# Minibinder mutants against a polyketide cyclase/dehydrase/lipid transport protein

The target is a polyketide cyclase/dehydrase/lipid transport protein from Actinomycetes.

Target sequence: METITVERTIPAPVESVYDWCAETTHWQSSSWVLRNRLKQAGEPDRWGAGAVRSHLWSIGWFLEEVTAAERPRSMNYLVTQSFPPSRHGGGSMTFTEVPGGTRVTWVTEAEMRTPVARDLATRTIVKPLTRLVFGRILRQCERDLLRTS

Starting binder: MVAESLRFLRRLLRSPSWSPSRRRERKIAAAIAAVARAQRRERRAGGGGRAGRRRLLAAIIYALYDLLDSRDLDQDEKRDVWEHGQRMRAKYG

The predicted pose of the binder on its target:
């Protein structure tokens, strides 16, 4: 199981950054995200705990459940199904107010389910690609928030 | 890539299902129609350029992978859809 961590400081208020990230259809502004959908609304927040999201990205398809959300500070999720098939240990996004904006820390745990060389494939292929896509999504968040501000 | 994807989708539509339904048939037929529409659109635009081929591939991938969100396909069918989409991306991407 590999842990993947990406960080970016975005010059915007924490509520704006959180809300952009929580409503994952915004991620479609990135060319690496093909289509995200809200399959089931959470309660009391449609994008919060209990929400079921599907993600079609350039690197895979993922079905996720938001397991906890404390707006505007953090959300946790679990990937319950994916193609390519992978084991998932869960993920989180945390949002910290800092001088100059909001630091987003995005952590996820995953392991590719290959018949052989599972650890090597995860470290050399899945981890770098996932870091790349996460970074592109957060960069898009910054672009979108600066354009609308 | 269009002929290959239409052939795949038509086979999926005709194949026996553990849980057949009109909703399953409609979703697969909608994917077929979306691929056909995308092909016609690109032919009218003079397709065959690099950008036109990329748009057509993207439309095919969206139509195929929309089926992954469906509860009307079983896991084996979804795996077949995923693998076909990946073959198209590898061959034509």
């Amino acid at each position: 199981m590999e842990t993947i961590t990406v960080e970016r400081t975005i010059p915007a208020p924490v509520e704006s950054v959180y809300d952009w990230c929580a409503e994952t259809t915004h991620w479609q502004s990135s060319s690496w995200v093909l289509r995200n959908r809200l399959k089931q609304a959470g309660e009391p927040d449609r994008w919060g705990a209990g929400a079921v999201r599907s993600h079609l990205w350039s690197i895979g398809w993922f079905l996720e459940e938001v397991t906890a959300a404390e707006r505007p500070r953090s959300m946790n999720y679990l990937v319950t199904q994916s193609f390519p098939p992978s084991r998932h240990g869960g993920g989180s996004m945390t949002f910290t107010e800092v001088p100059g904006g909001t630091r987003v820390t995005w952590v996820t745990e995953a392991e590719m389910r290959t018949p052989v060389a599972r650890d090597l494939a995860t470290r050399t292929i899945v981890k770098p690609l996932t870091r790349l896509v996460f970074g592109r999504i957060l960069r898009q968040c910054e672009r979108d928030l600066l354009r609308t501000s | 890539m269009v002929a290959e994807s239409l052939r795949f989708l038509r086979r999926l539509l005709r194949s026996p299902s553990w849980s057949p339904s009109r909703r399953r048939e409609r979703k697969i037929a909608a994917a077929i129609a979306a691929v056909a529409r995308a092909q016609r659109r690109e032919r009218r635009a003079g397709g065959g350029g690099r950008a036109g081929r990329r748009r057509l591939l993207a439309a095919i991938i969206y139509a195929l992978y929309d089926l992954l969100d469906s509860r009307d396909l079983d896991q084996d069918e979804k795996r077949d859809v995923w693998e076909h989409g990946q073959r198209m991306r590898a061959k034509y991407g």

All structures and binding changes here are computed predictions, not laboratory measurements.

## Where helices 3 and 4 meet the target

Does the L68I, R89N mutant hold the target more tightly than the starting binder, whose L68 rests against target W61 and F83 and whose R89 hydrogen-bonds to the backbone of target S58? Seemingly not; its predicted grip loosens greatly. No reliable complex emerges. Isoleucine's branch near the backbone may fit poorly, but either mutation could be responsible.

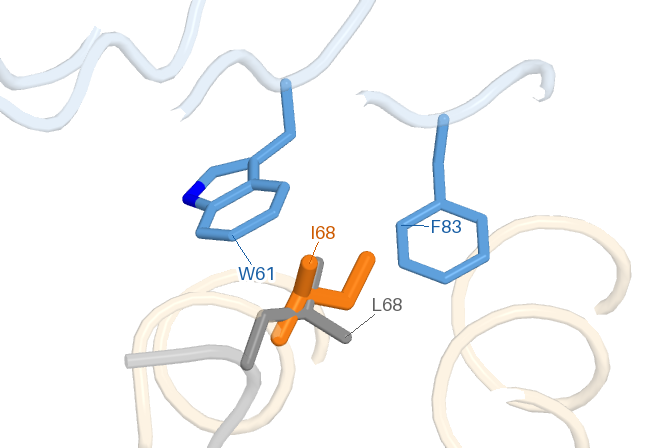
L68I beside target W61 and F83, with the old side chain gray, the new one orange and target residues blue. These views use one predicted model apiece and draw its polar contacts as dashes; the text counts only contacts that most of the models share.

Binder D69 forms a salt bridge with target R37, hydrogen-bonds to S54 and W61, and touches K39. Would binding be better or worse after D69N? Worse, by prediction. The mutant's placement is uncertain. Asparagine keeps the size but drops the charge, which probably matters beside these basic residues.

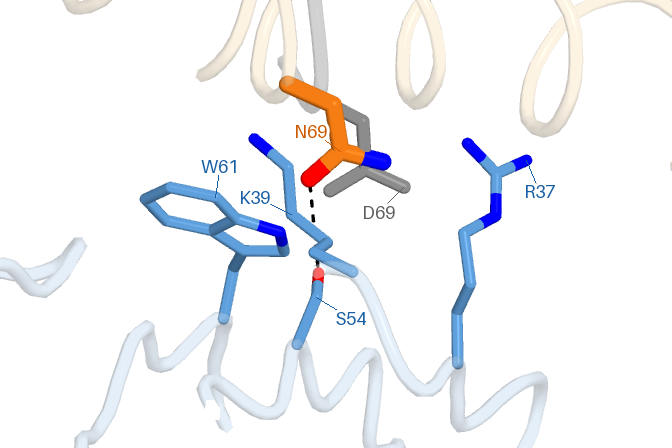
D69N with target R37, K39, S54 and W61.

Is complex formation favored by W82F with R89L, when W82 lies against target G60, W61, F83 and P84, and R89 bonds to target S58? It is predicted to be disfavored, with no dependable arrangement. A smaller ring may cover less surface, and leucine's side chain cannot hydrogen-bond, but the effects cannot be separated.

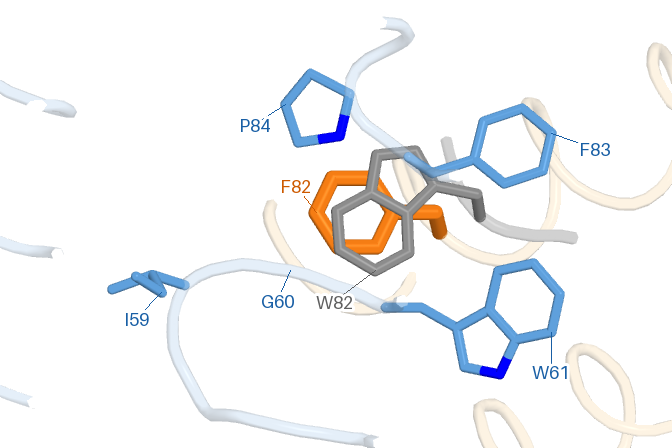
W82F with target I59, G60, W61, F83 and P84.

Does D69I, replacing the aspartate that meets target R37, K39, S54 and W61, leave binding better or worse? Far worse, in the prediction. New contacts cannot be assigned. Isoleucine offers neither charge nor side-chain hydrogen bonds, which may explain why it fares worse than asparagine.

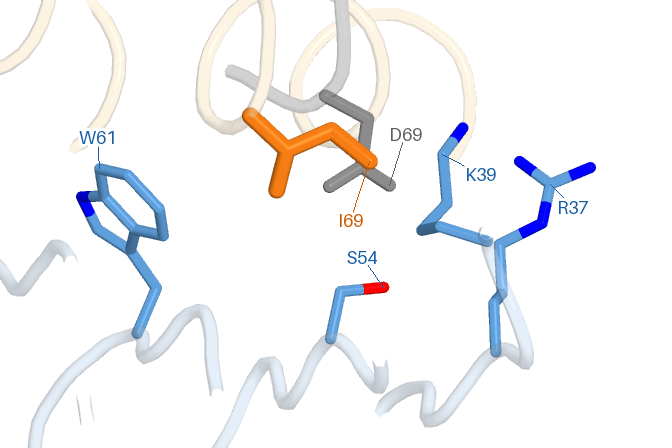
D69I with target R37, K39, S54 and W61.

How does D66Y change affinity, given that D66 forms salt bridges with target R35 and R37? It probably lowers it, according to the prediction. The binding geometry is uncertain, but a bulky neutral ring is presumably a poorer partner for these arginines than a carboxylate.

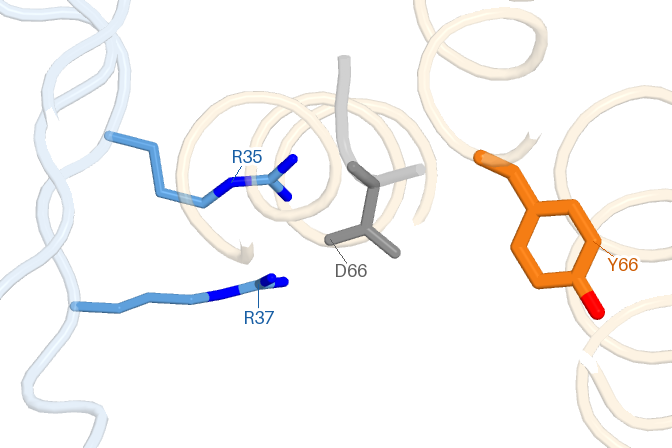
D66Y laid onto the earlier design's pose, with target R35 and R37.

Should L68W, at the leucine touching target W61 and F83, be a priority to make? No; predicted binding falls sharply. The mutant finds no convincing position on the target. Tryptophan may simply be too large for the space leucine fills.

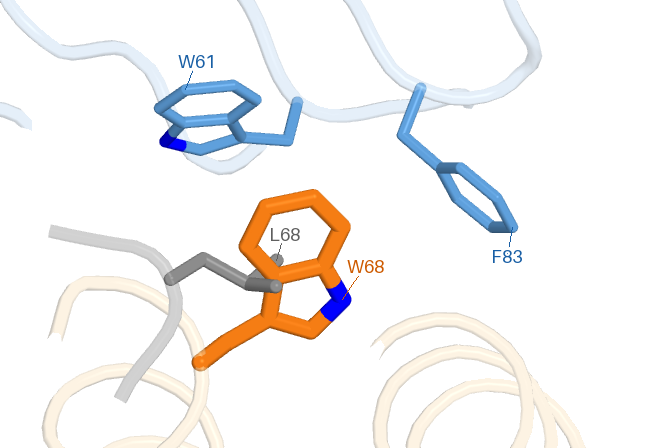
L68W with target W61 and F83.

Does L68Y, at the same leucine beside target W61 and F83, give a tighter hold? Seemingly not; the modelled grip is far looser, and the placement is again unreliable. Together with the other substitutions here, this suggests that leucine's particular shape matters.

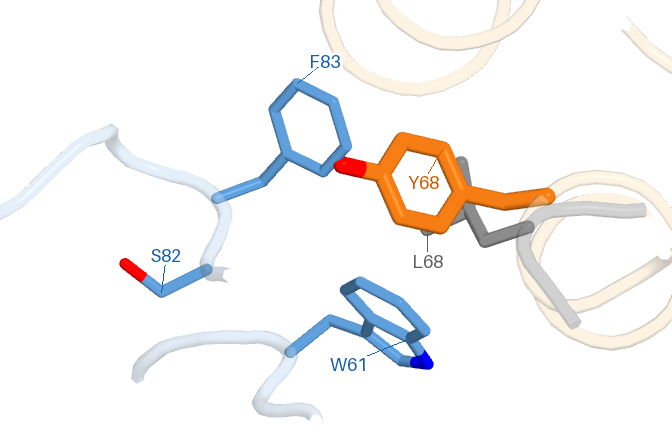
L68Y laid onto the earlier design's pose, with target W61, S82 and F83.

## Helix 3 beside target R35 and L56

Binder Y62 leans on target L34 and L56 and hydrogen-bonds to the L34 backbone. Would binding be better or worse after Y62D? Better, by prediction, so this mutant becomes the incumbent, the best design so far and the base for further mutations. D62 forms a salt bridge with target R35, and binder Y65 gains a hydrogen bond to the backbone of target S54. Binder D66 loses target R35, and binder L68 loses target F83. An acid may suit this arginine-rich patch better than a ring.

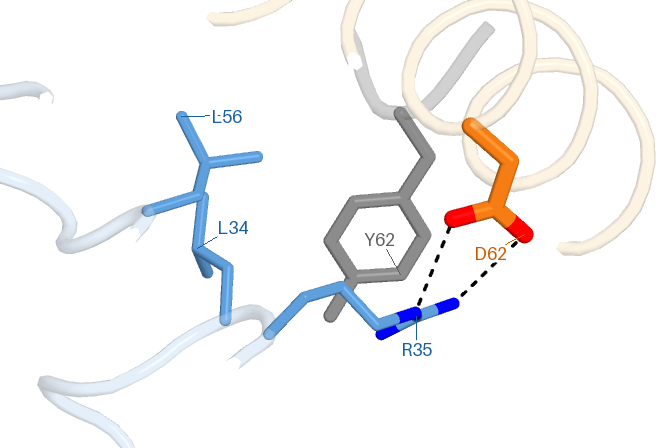
Y62D with target L34, R35 and L56.

Is complex formation favored by Y65E, where the incumbent's tyrosine touches target R35, R37, L56 and W61 and hydrogen-bonds to S54? It is strongly disfavored in the prediction, leaving no trustworthy complex. Despite the nearby arginines, a charge may be costly next to hydrophobic target L56 and W61 and among the binder's own aspartates.

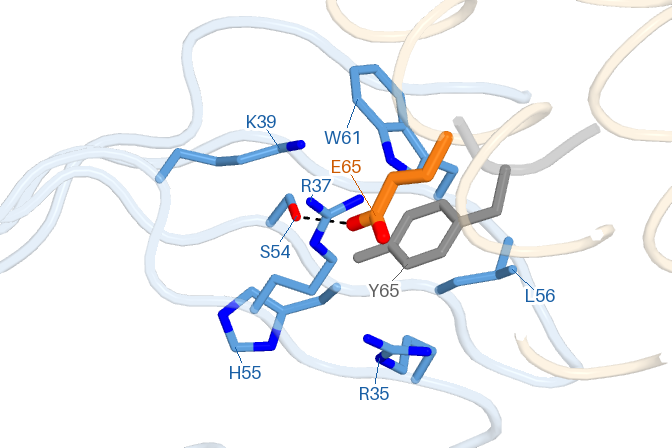
Y65E with target residues including R35, R37, S54, L56 and W61.

## Helix 4 and the preceding loop

Does R79I, at an arginine lying against target F83, leave binding better or worse than the incumbent's? Far worse, as computed. No clear binding mode remains. Arginine's long, flexible chain may reach the ring where a short, branched one cannot.

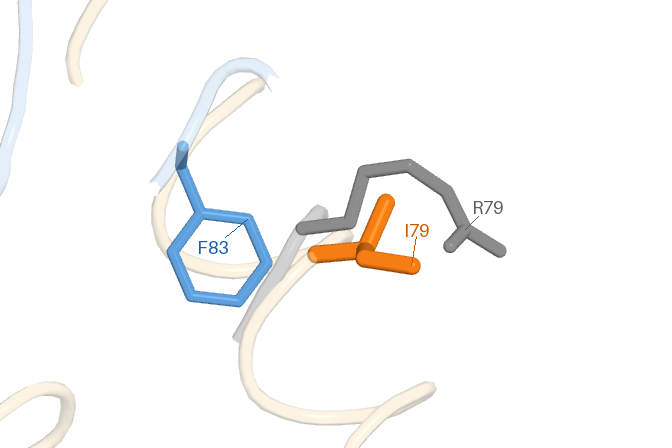
R79I with target F83.

How does R89F change affinity, now that R89 rests on target L34? It is expected to lower it. F89 makes no lasting contact, although binder L68 regains target F83. A rigid ring seems less able to reach this surface than a long, flexible side chain.

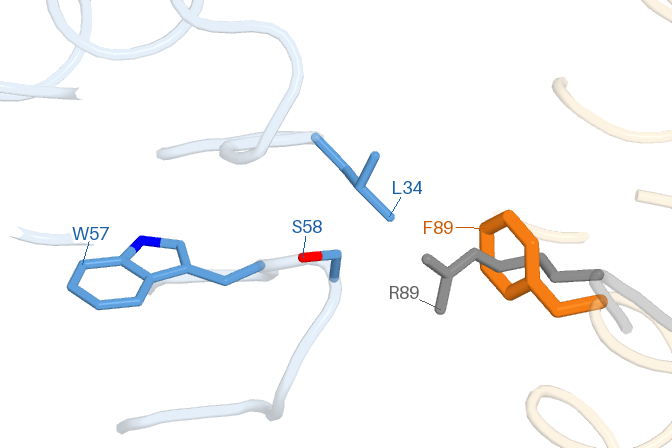
R89F with target L34, W57 and S58.

Binder R71 has no consistent partner, while binder Q75 touches and hydrogen-bonds to target Q81. Should R71D with Q75M be a priority? Yes; predicted binding rises, and both mutations join the incumbent. D71 forms a salt bridge with target K39, and M75 lies against target Q81 and F83. Binder L68 regains target F83, and binder K78 and R89 hydrogen-bond to target Q81 and S58 respectively, while binder D69 loses its packing against target K39. Charge pairing and hydrophobic contact could each help, but neither mutation is tested alone.

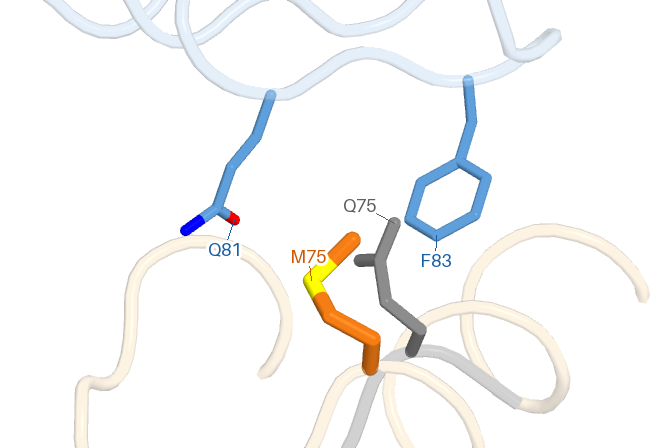
Q75M with target Q81 and F83.

## Around target W61 and F83

Does the L68F mutant hold on more tightly than the incumbent, whose leucine touches target W61 and F83? Seemingly not; its predicted grip loosens greatly. F68 meets the same partners, but binder D69 loses its hydrogen bond to target W61, and binder M75 and K78 lose target Q81. The larger ring probably displaces its neighbors.

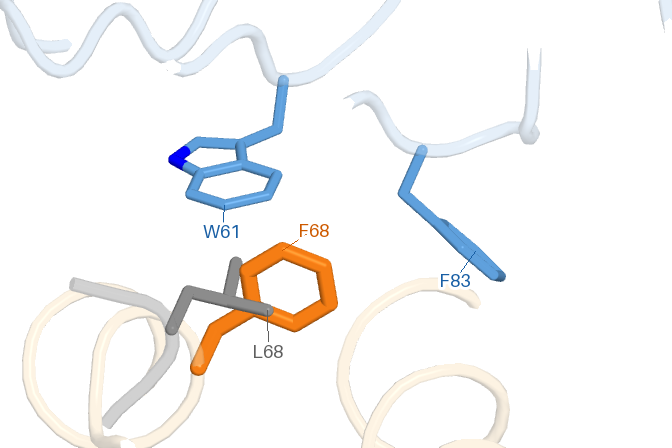
L68F with target W61 and F83.

Would binding be better or worse after D62E with W82L, given that D62 pairs with target R35 and W82 covers target G60, W61 and F83? Much worse, by prediction, with no reliable placement. Losing the broad ring is a plausible cause, but the longer acid may also contribute.

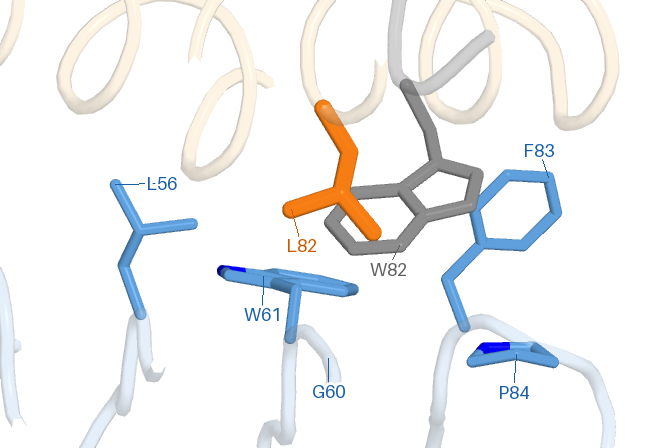
W82L with target L56, G60, W61, F83 and P84.

Is complex formation favored by K78M, at a lysine that hydrogen-bonds to target Q81 and lies along target F83? It is predicted to be strongly disfavored, and the new contacts are uncertain. Methionine keeps a long chain, so the missing charged tip is the likelier cause.

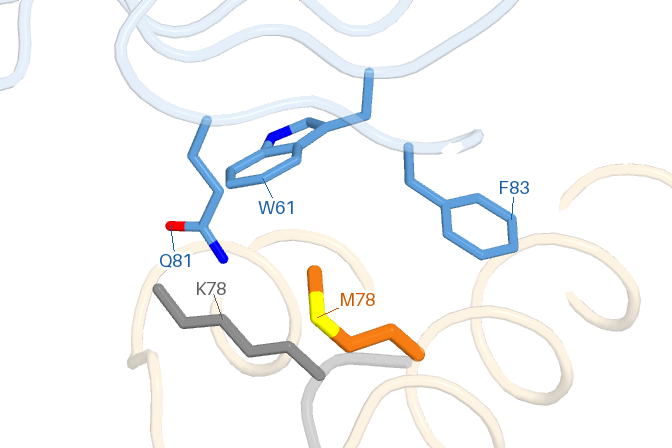
K78M with target W61, Q81 and F83.

## Around target S54 and L56

Binder Y65 now touches target R35, R37, S54, L56 and W61, with hydrogen bonds to S54. Does Y65G leave binding better or worse? Better, as computed, and the mutant becomes the incumbent. G65 only grazes target R35 and L56. Binder D62 packs against target R35 and adds a salt bridge to R37, while binder D66 switches from target R37 to R35. Binder D69 loses target R37, and binder L68 loses target F83. Removing the ring may let the acids rearrange around the arginines, which suggests that glutamate's problem here is what it adds.

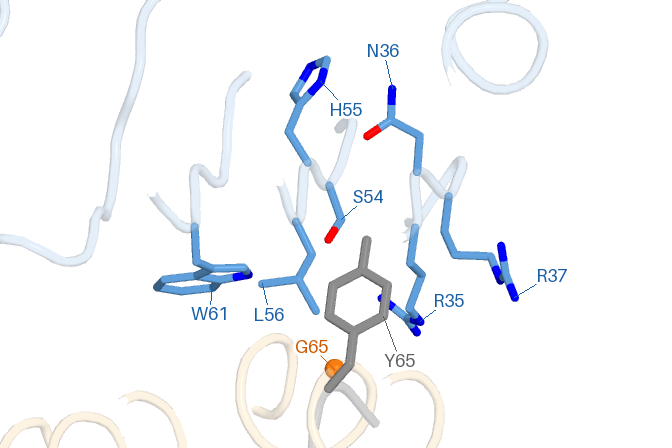
Y65G with target residues including R35, R37, S54, L56 and W61.

How does D69Q change affinity, with D69 now pairing with target R35 and hydrogen-bonding to target K39, S54 and W61? It is expected to lower it greatly. Q69 keeps the backbone bond to target K39 and touches S54, but the R35 salt bridge becomes a hydrogen bond, and the bonds to S54 and W61 disappear. Like asparagine and isoleucine, glutamine points to a need for a compact acid.

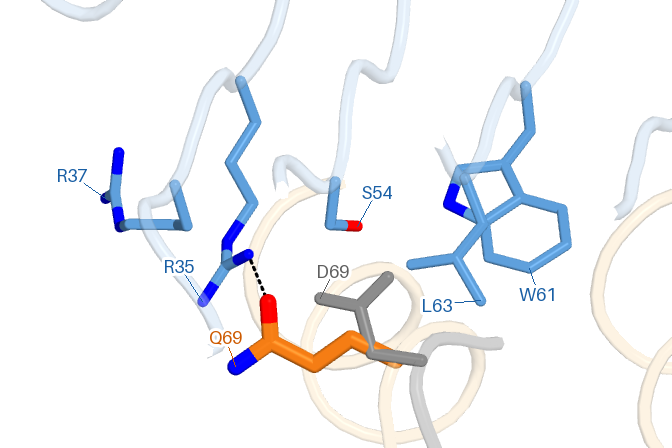
D69Q with target R35, R37, S54, W61 and L63.

Should G85I, at a helix 4 glycine with no persistent target contact, be a priority? Yes; predicted binding rises, and the mutation is kept. I85 only brushes target L56. Binder G65 gains a backbone hydrogen bond to target R35, binder M75 touches target Q81, and binder R89 bonds to the backbone of target S58. The direct contact explains little; replacing glycine may steady the helix.

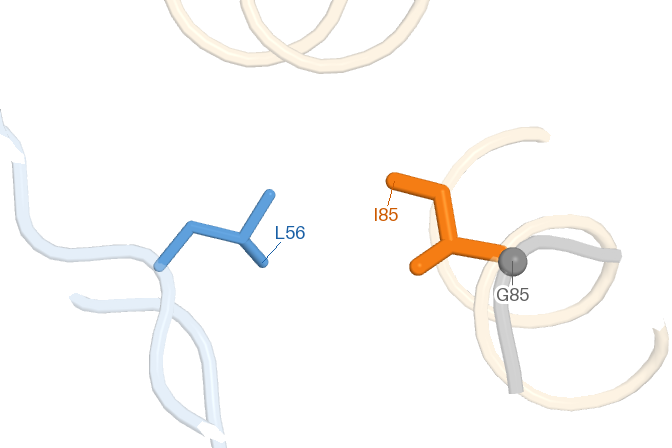
G85I with target L56.

## The whole interface

The best design carries Y62D, Y65G, R71D, Q75M and G85I. It has a confidently modelled interface and is predicted to bind far better than the start.

Final binder: MVAESLRFLRRLLRSPSWSPSRRRERKIAAAIAAVARAQRRERRAGGGGRAGRRRLLAAIIDALGDLLDSDDLDMDEKRDVWEHIQRMRAKYG

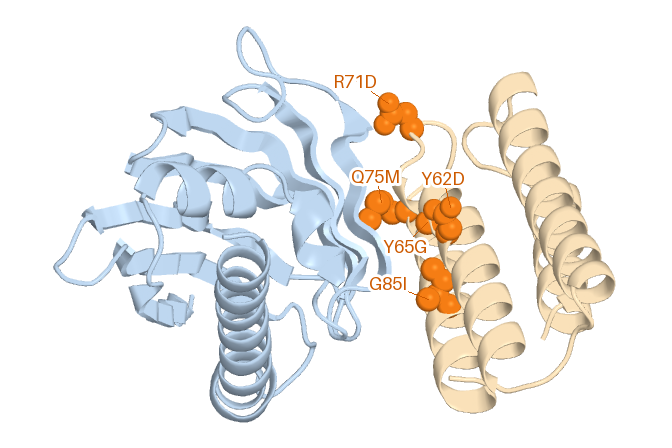
The final complex, with the target pale blue, the binder pale orange and side chains that differ from the start as orange spheres.

The predictions favor an acidic face toward target R35, R37 and K39, supplied by aspartates at binder positions 62, 66, 69 and 71. Binder D69 also hydrogen-bonds to target S54 and W61, and every replacement tried is disfavored. Glycine is preferred to tyrosine at binder position 65, and isoleucine to glycine at 85.

Around target W61 and F83, they favor leucine at binder position 68 and long side chains at M75, K78 and R79, alongside the broad ring of W82. Binder R89 extends the interface to target L34 and S58. Support for binder D71, M75 and W82 comes only from paired mutations.

They argue against neutralizing binder D66 or D69, placing rings at 68 or 89, putting glutamate at 65, and trading K78 or R79 for the hydrophobic residues tried.